The target was phosphoribosylpyrophosphate synthetase from *Owenweeksia hongkongensis*, possibly a single domain of it.

Target sequence: MDNQYGTLSEATNALQKKGYELDFTFKPEAIVCKAINKTYEPEDFHIDEFHRFEGMSNPDDMSVVYAVTTIDGNKGMLIDAYGAYSSLSQKMAQKIRMH

Starting antibody Fv, with heavy (HC) and light (LC) chains each numbered sequentially: VH: QVQLKESGPGLVAPSQSLSITCTVSGFSLTDFDVNWIRQPPGKGLEWLGMIDYRGQTDYNSALKSRLSITKDNSKSQVFLKMNSLQTDDTARYYCARGLQPIQSDLGSAYWGQGTLVTVSA VL: DIQMTQTTSSLSASLGDRVTISCRASHDIDDFLNWYQQKPDGTLKLLIYYASMLQSGVPSRFSGSGSGTDYSLTISNLEQEDVATYFCQQTDDDTQTFGGGTKLEIK

Computed backbone of the complex, before any changes:
Amino acid sequence: MDNQYGTLSEATNALQKKGYELDFTFKPEAIVCKAINKTYEPEDFHIDEFHRFEGMSNPDDMSVVYAVTTIDGNKGMLIDAYGAYSSLSQKMAQKIRMH
Amino acid sequence: QVQLKESGPGLVAPSQSLSITCTVSGFSLTDFDVNWIRQPPGKGLEWLGMIDYRGQTDYNSALKSRLSITKDNSKSQVFLKMNSLQTDDTARYYCARGLQPIQSDLGSAYWGQGTLVTVSA
Amino acid sequence: DIQMTQTTSSLSASLGDRVTISCRASHDIDDFLNWYQQKPDGTLKLLIYYASMLQSGVPSRFSGSGSGTDYSLTISNLEQEDVATYFCQQTDDDTQTFGGGTKLEIK
Repeated sequence: MDNQYGTLSEATNALQKKGYELDFTFKPEAIVCKAINKTYEPEDFHIDEFHRFEGMSNPDDMSVVYAVTTIDGNKGMLIDAYGAYSSLSQKMAQKIRMH
Repeated sequence: QVQLKESGPGLVAPSQSLSITCTVSGFSLTDFDVNWIRQPPGKGLEWLGMIDYRGQTDYNSALKSRLSITKDNSKSQVFLKMNSLQTDDTARYYCARGLQPIQSDLGSAYWGQGTLVTVSA
Repeated sequence: DIQMTQTTSSLSASLGDRVTISCRASHDIDDFLNWYQQKPDGTLKLLIYYASMLQSGVPSRFSGSGSGTDYSLTISNLEQEDVATYFCQQTDDDTQTFGGGTKLEIK
């Protein structure tokens, strides 16, 4: 699969077809999936791939979608827009930035 | 520019159904959630429900039996339907887009102007 | 469902003042708490998301704080344009809920 998609929608559609169907939310020390009521610390998930996109009207409106697999086998998407990483713990920031 | 605009019937008789269309521009409905909120005159805000980027819905538990939210991604339109209207359903109805793509519930950053719906005999 | 309570429905303050508006959740909402401003003309604006994150274009005299069930919006150096009603909103639960609102007036 090409690691560069033309739009965010193309990337999210492709990731969903690859089984990344859950939606994760950042917290300072973890990621959360509310749909299954589970929280994963940095040791409990992997980033499999990521795709980066620029905003159409403002190039500083960057977003990144991450494909995530958890230690118990759940797969989903995690998005960063508007610098959400600035509030993350060191361990979380290391986990995200290593990719 | 992100824009949302509600178009509704204005006046509706009790026991009838309400249909409101939210037309959006400047973003794709395949990337963002859209929320519906209402405000009765002189009162606070009440969340009605949402349709997420995938087309899945959540509804206010108190109103769930009367609500249906759908969308047409290709037309950039989101639809609210509410059945069995009563006079206390009189309110300004808003659609609003979430702050970030995909990730739900970091707030509604972009709001329509709202459309007033009056339920009166 | 999670009930959101803003116990102060109305407050009056002077220009330049520092005001704090409180919001309490009936259950821990894990910082999934937003603040909105509604101007007298009805226009709505997101101020703060995720309890403490300042939305783009919002003046830095606005700040959010709190955790668990207790949250606050602080407005420092109050200006005339801050005359508005302020609502908190939780987004932790499947049914999202707003507080009742706090109307701020300048005396």

All structures and binding effects described here were predicted by computation, and none was measured.

## Mutant 1: CDR-H2

HC Y53D + R54Q ranked lower than the starting design, the first baseline. HC Tyr53 had hydrogen-bonded to target Gln16, and HC Arg54 had formed a salt bridge with target Asp23. The mutant could not be placed reliably. Removing a positive charge and adding a negative one near Asp23 may have made this loop a poor electrostatic match.

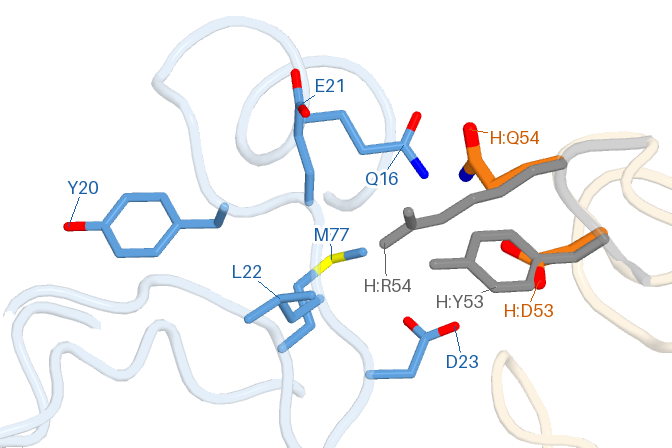
HC Y53D + R54Q overlaid on the baseline pose near Gln16 and Asp23, with old side chains gray, new ones orange and target residues blue. Each close-up shows one of several predicted models, with close polar atoms joined by dashes; the text goes by what most predictions agree on, which may be fewer bonds.

## Mutant 2: CDR-H3

HC Q100I + S108F scored level with the baseline and was not kept. HC Gln100 had rested against target Ala81 and hydrogen-bonded to its backbone. Isoleucine gave up that bond but nestled among target Ile79, Ala81 and Tyr85, plausibly an even trade of polar for hydrophobic contact. HC position 108 had no stable contact with either side chain.

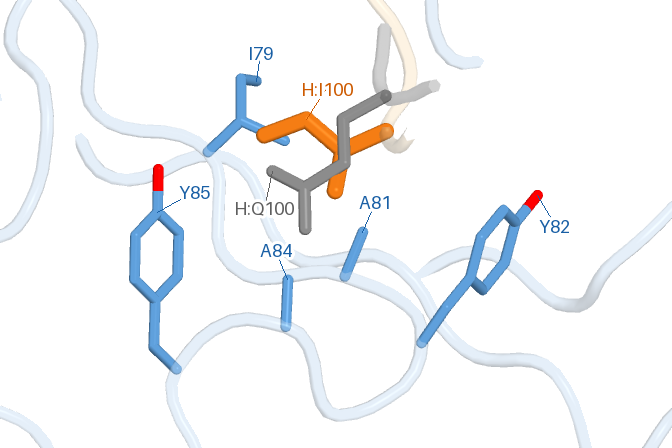
HC Q100I beside target Ile79, Ala81 and Tyr85.

## Mutant 3: CDR-H3

HC P101I + I102L ranked far below the baseline. HC Pro101 had lain against target Leu8 and Ile79, and HC Ile102 against Thr12 and Ile79. No dependable pose emerged for the mutant. Both replacements were hydrophobic, so this patch probably required a particular shape, supplied by proline's rigid ring, isoleucine's branching or both.

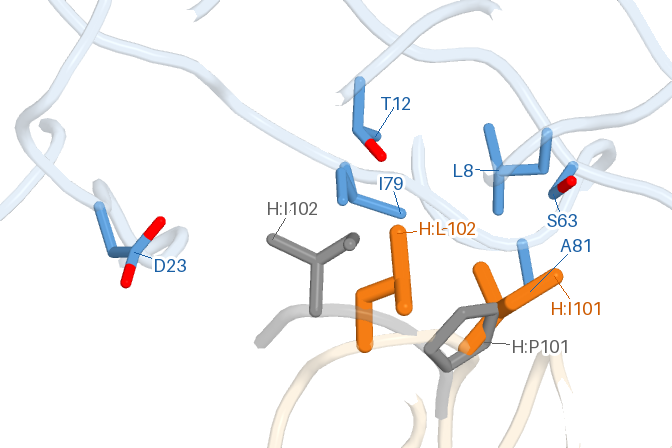
HC P101I + I102L near target Leu8, Thr12 and Ile79.

## Mutant 4: CDR-H2, CDR-H3 and CDR-L2

HC Y53W + L99P + LC M53L scored below the baseline, and its placement was uncertain. Tryptophan lacked the hydroxyl with which HC Tyr53 could bond to target Gln16. HC Leu99 had only grazed target Tyr82, but proline there may have distorted the loop. LC Met53 had made no lasting contact. The effects could not be separated.

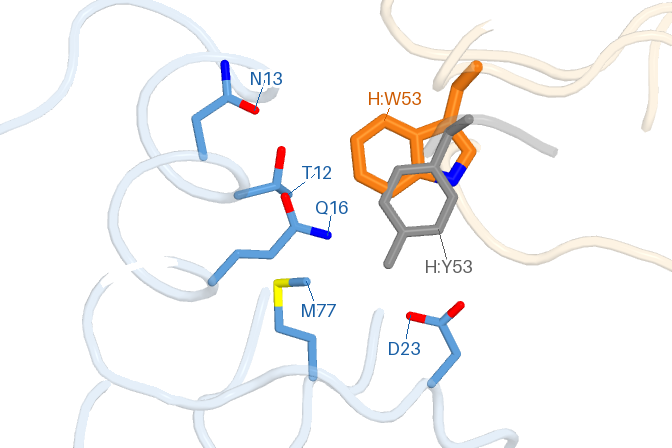
HC Y53W near target Thr12, Gln16 and Asp23.

## Mutant 5: CDR-H3 and CDR-L2

HC Q100I + Q103N + LC Y50Q ranked higher and became the baseline. HC Ile100 again traded a backbone hydrogen bond for nonpolar contact with target Ile79 and Ala81. HC Gln103 and LC Tyr50 had only skimmed the target strand around residues 25 to 27. Now HC Asn103 hydrogen-bonded to Thr25, as did HC Asp105, while LC Gln50 bonded to the Phe26 backbone and leaned on Lys27.

Since Q100I had brought no gain in mutant 2, the new bonds to this strand were the likelier explanation, although no edit was isolated.

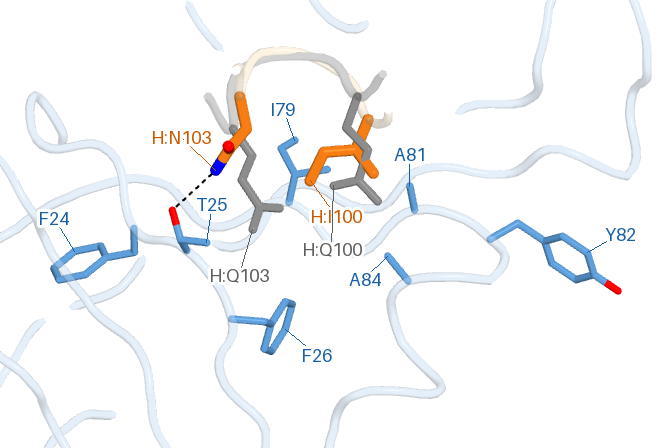
HC Q100I + Q103N with target Thr25, Phe26, Ile79 and Ala81.

## Mutant 6: CDR-H1 and CDR-H3

HC D31E + I100P scored far lower than the baseline and yielded no trustworthy pose. HC Asp31 had sat against target Leu8, and HC Ile100 against Ile79 and Ala81. Glutamate may have been too long for the space beside the target helix, or a proline directly before HC Pro101 may have overconstrained the loop.

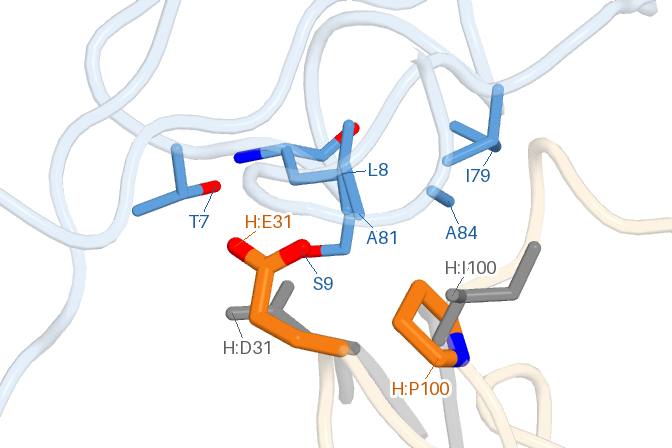
HC D31E + I100P overlaid on the baseline pose near target Leu8, Ile79 and Ala81.

## Mutant 7: CDR-H1 and CDR-H3

HC D33A + L99H scored above the baseline and replaced it. Neither original residue had held a steady contact, and afterwards HC His99 merely brushed target Ala84. Elsewhere, HC Arg97 gained a salt bridge to target Asp61, while HC Asn103 lost its bond to Thr25. The edited residues' contacts did not explain the gain, though shedding an unpaired negative charge could have helped against an acidic target.

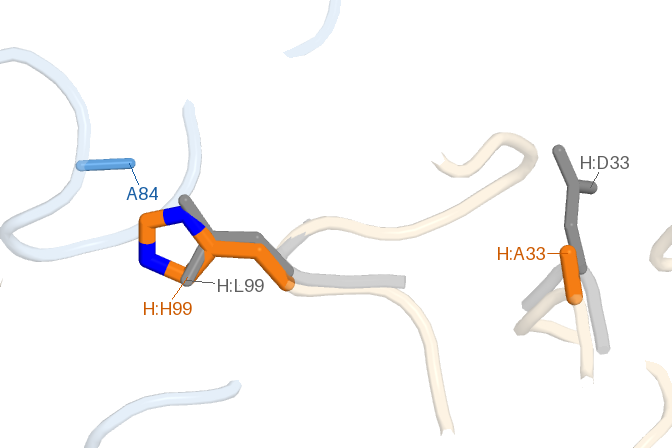
HC D33A + L99H with target Ala84.

## Mutant 8: CDR-H2 and CDR-H3

HC R54L + D105G + Y110H ranked below the baseline and adopted a different pose. HC Arg54 had been hydrogen-bonding to target Gln16, HC Asp105 pairing with Lys34, and HC Tyr110 bonding to Asn58. Afterwards, leucine and glycine only glanced off target Ser86 and Gln94, respectively, and histidine had no stable partner. Losing these polar anchors together probably let the antibody settle elsewhere.

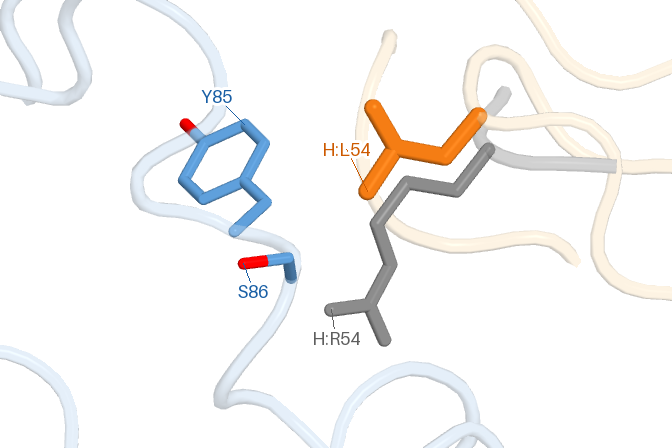
HC R54L near target Tyr85 and Ser86, with the old binder overlaid on the new pose.

## Mutant 9: CDR-H3, CDR-L1 and CDR-L2

HC H99L + LC F32W + Q50Y, which reversed two earlier edits, ranked lower. LC Trp32 covered the same target residues as phenylalanine had (Thr25, Val32 and Lys34), so the larger ring reached nothing new. LC Tyr50 lay against target Lys27 and Pro28 but lacked glutamine's bond to the Phe26 backbone, a plausible cost. HC Leu99 lost histidine's faint contact with target Ala84.

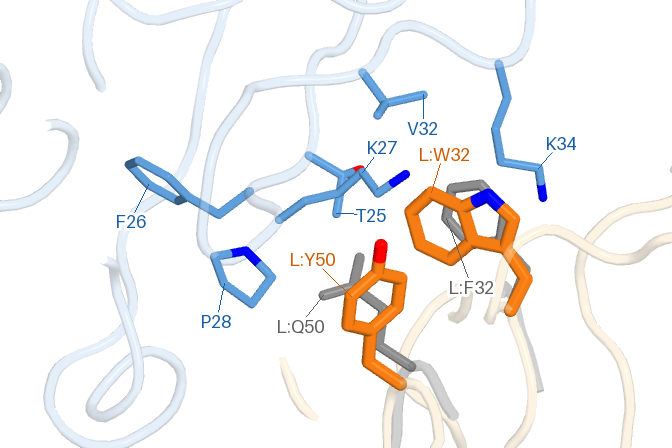
LC F32W + Q50Y with target Thr25, Phe26, Lys27, Pro28, Val32 and Lys34.

## Mutant 10: CDR-H1 and CDR-H2

HC F32L + R54E fell far below the baseline, with no reliable placement. HC Phe32 had rested on target Asp61, and HC Arg54 had bonded to Gln16. Glutamate reversed the charge at a position that had earlier paired with target Asp23, making repulsion a reasonable suspect. Every replacement of Arg54 so far had accompanied a lower rank, though always alongside other edits.

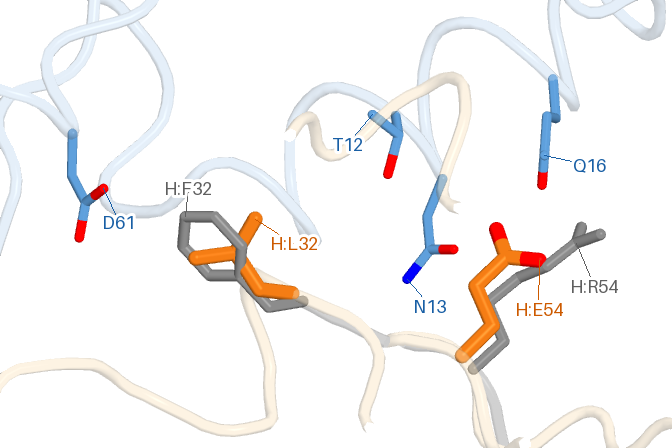
HC F32L + R54E overlaid on the baseline pose near target Gln16 and Asp61.

## Mutant 11: CDR-H1 and CDR-H2

HC T30A + D52S ranked above the baseline and was carried forward. HC position 30 only brushed target Ser9 before and after, and position 52 had no steady partner. The changes appeared elsewhere: HC Tyr53 gained a hydrogen bond to target Asp23, HC Arg54 to the Glu21 backbone, and HC Asn103 to Thr25. HC Gln1 lost its backbone bond to target Ser57, and HC Arg97 its bridge to Asp61.

Removing the charge of HC Asp52 may have freed its neighbors to engage the acidic surface, but the alanine could also have contributed.

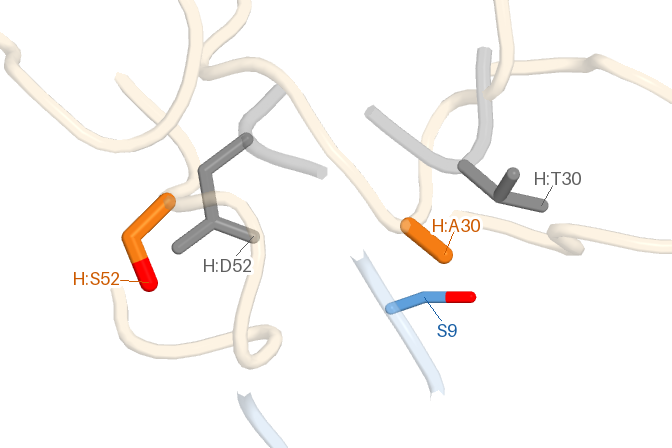
HC T30A + D52S with target Ser9.

## Mutant 12: CDR-H3 and CDR-L2

HC L106I + LC M53E scored far below the baseline. HC Leu106 had pressed against target Tyr85, and LC Met53 against Ser87, in the same target loop. Isoleucine only grazed target Thr25, and glutamate found no stable partner. Isoleucine branches closer to the backbone than leucine does, which may have kept it from reaching the tyrosine.

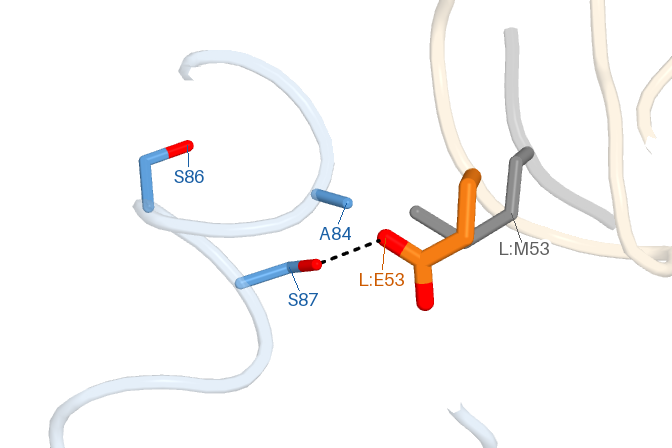
LC M53E near target Ala84, Ser86 and Ser87.

## Mutant 13: CDR-H1 and CDR-H3

HC G26R + L106I ranked much lower, and the pose shifted. HC Arg26 reached target Ser57, where glycine had made no steady contact, but position 106 again lost Tyr85. LC Tyr49 and Gln50 lost their bonds to the target backbone at Ala84 and Phe26. New contacts from HC Asp31, Arg97 and Ile100 to target Ser9, Asp61 and Ile79, respectively, did not compensate. A large drop without M53E strengthened the suspicion about L106I.

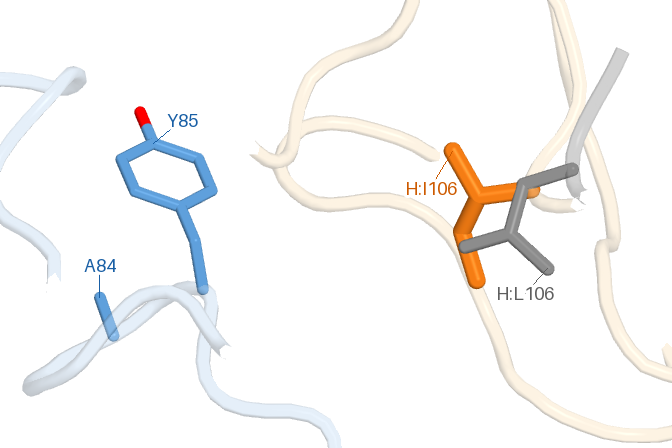
HC L106I near target Ala84 and Tyr85.

## Mutant 14: CDR-H3 and CDR-L2

HC A109G + LC M53E scored below the baseline. HC position 109 had no lasting contact either way, while LC Glu53 again lost target Ser87. The drop came despite new contacts from HC Val2, Gly26 and Arg97 to target Asn58, Ser57 and Asp61, respectively. Glutamate probably suited this spot less than flexible, uncharged methionine, although the new glycine might also have loosened CDR-H3.

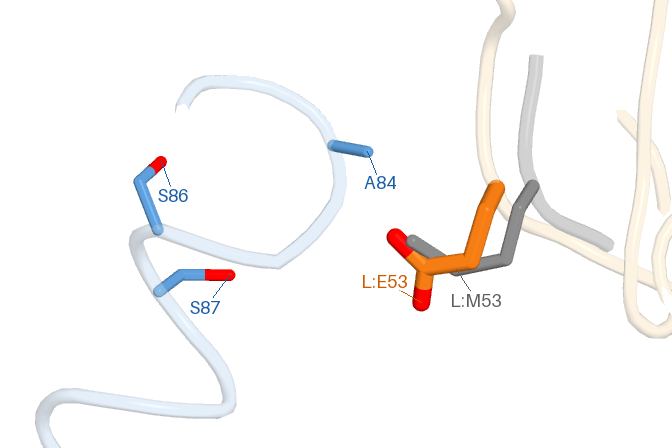
LC M53E with target Ala84, Ser86 and Ser87.

## Mutant 15: CDR-L1

LC D30P + F32L ranked far lower than the baseline. LC Asp30 had held target Lys27 through a salt bridge and a backbone hydrogen bond, and LC Phe32 had covered Val32 and Lys34. Neither replacement kept a stable contact, and HC Asp105 no longer lay against Lys34. Proline has neither a charge nor a backbone NH, and leucine lacks the broad aromatic face, so either edit could have undermined this patch.

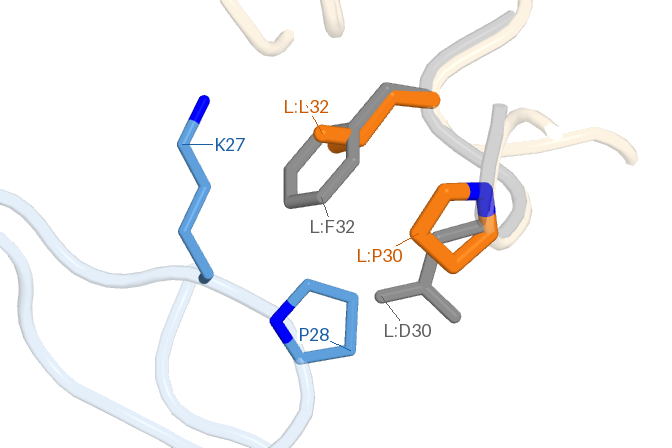
LC D30P + F32L near target Lys27 and Pro28, with the old binder overlaid on the new pose.

## Mutant 16: CDR-H1, CDR-H3 and CDR-L2

HC G26R + L106I + LC M53E also scored far below the baseline. HC Arg26 again met target Ser57, but HC Ile106 and LC Glu53 traded Tyr85 and Ser87 for faint contacts with Thr25 and Pro28. HC Arg54 and LC Tyr49 lost their bonds to the target backbone at Glu21 and Ala84. HC Val2 gained target Asn58, and HC Phe32 and Arg97 gained Asp61. As before, contacts there apparently could not make up for releasing the Tyr85 loop.

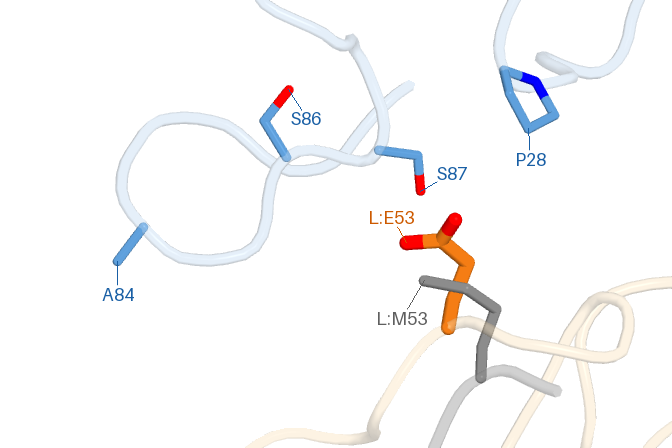
LC M53E near target Pro28, Ala84 and Ser87.

## The overall result

Mutant 11 was the best design, carrying HC T30A + D33A + D52S + L99H + Q100I + Q103N + LC Y50Q. It ranked far above the start, and its interface was predicted with moderate confidence.

Final sequence: VH: QVQLKESGPGLVAPSQSLSITCTVSGFSLADFAVNWIRQPPGKGLEWLGMISYRGQTDYNSALKSRLSITKDNSKSQVFLKMNSLQTDDTARYYCARGHIPINSDLGSAYWGQGTLVTVSA VL: DIQMTQTTSSLSASLGDRVTISCRASHDIDDFLNWYQQKPDGTLKLLIYQASMLQSGVPSRFSGSGSGTDYSLTISNLEQEDVATYFCQQTDDDTQTFGGGTKLEIK

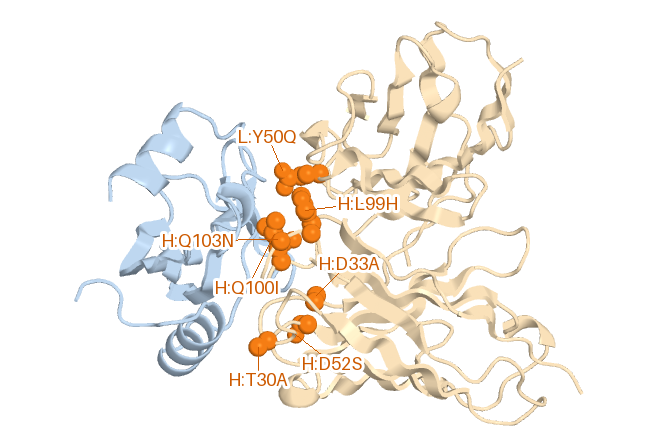
The final complex, with the target pale blue, the binder pale orange and side chains differing from the start as orange spheres.

## What the predictions favored

The predictions favored a closely fitted nonpolar CDR-H3. HC Ile100, Pro101 and Ile102 together covered target Leu8, Thr12, Ile79, Ala81, Tyr82 and Tyr85, with HC Phe32 also on Tyr82. HC Leu106, LC Tyr49 and LC Met53 held the target loop at Tyr85, Ala84 and Ser87.

Around this patch, they favored matched polar groups: HC Tyr53 and Arg54 for target Asp23, HC Asp105 for Lys34, and LC Asp30 for Lys27. Hydrogen bonds came from amides at HC 103 and LC 50 to target Thr25 and Phe26, from HC Asp31 to Ser9, and from the LC Thr91 backbone to Lys34. An aromatic ring at LC 32 suited target Val32 and Lys34, and small neutral residues were preferred to unpaired aspartates at HC 33 and 52.

The changes to avoid appeared to be acids at HC 53, HC 54 or LC 53, new prolines in contacting loops, removal of the salt bridges, and even conservative swaps at HC 101, 102 or 106. Because edits always came in groups, each of these preferences remained an inference.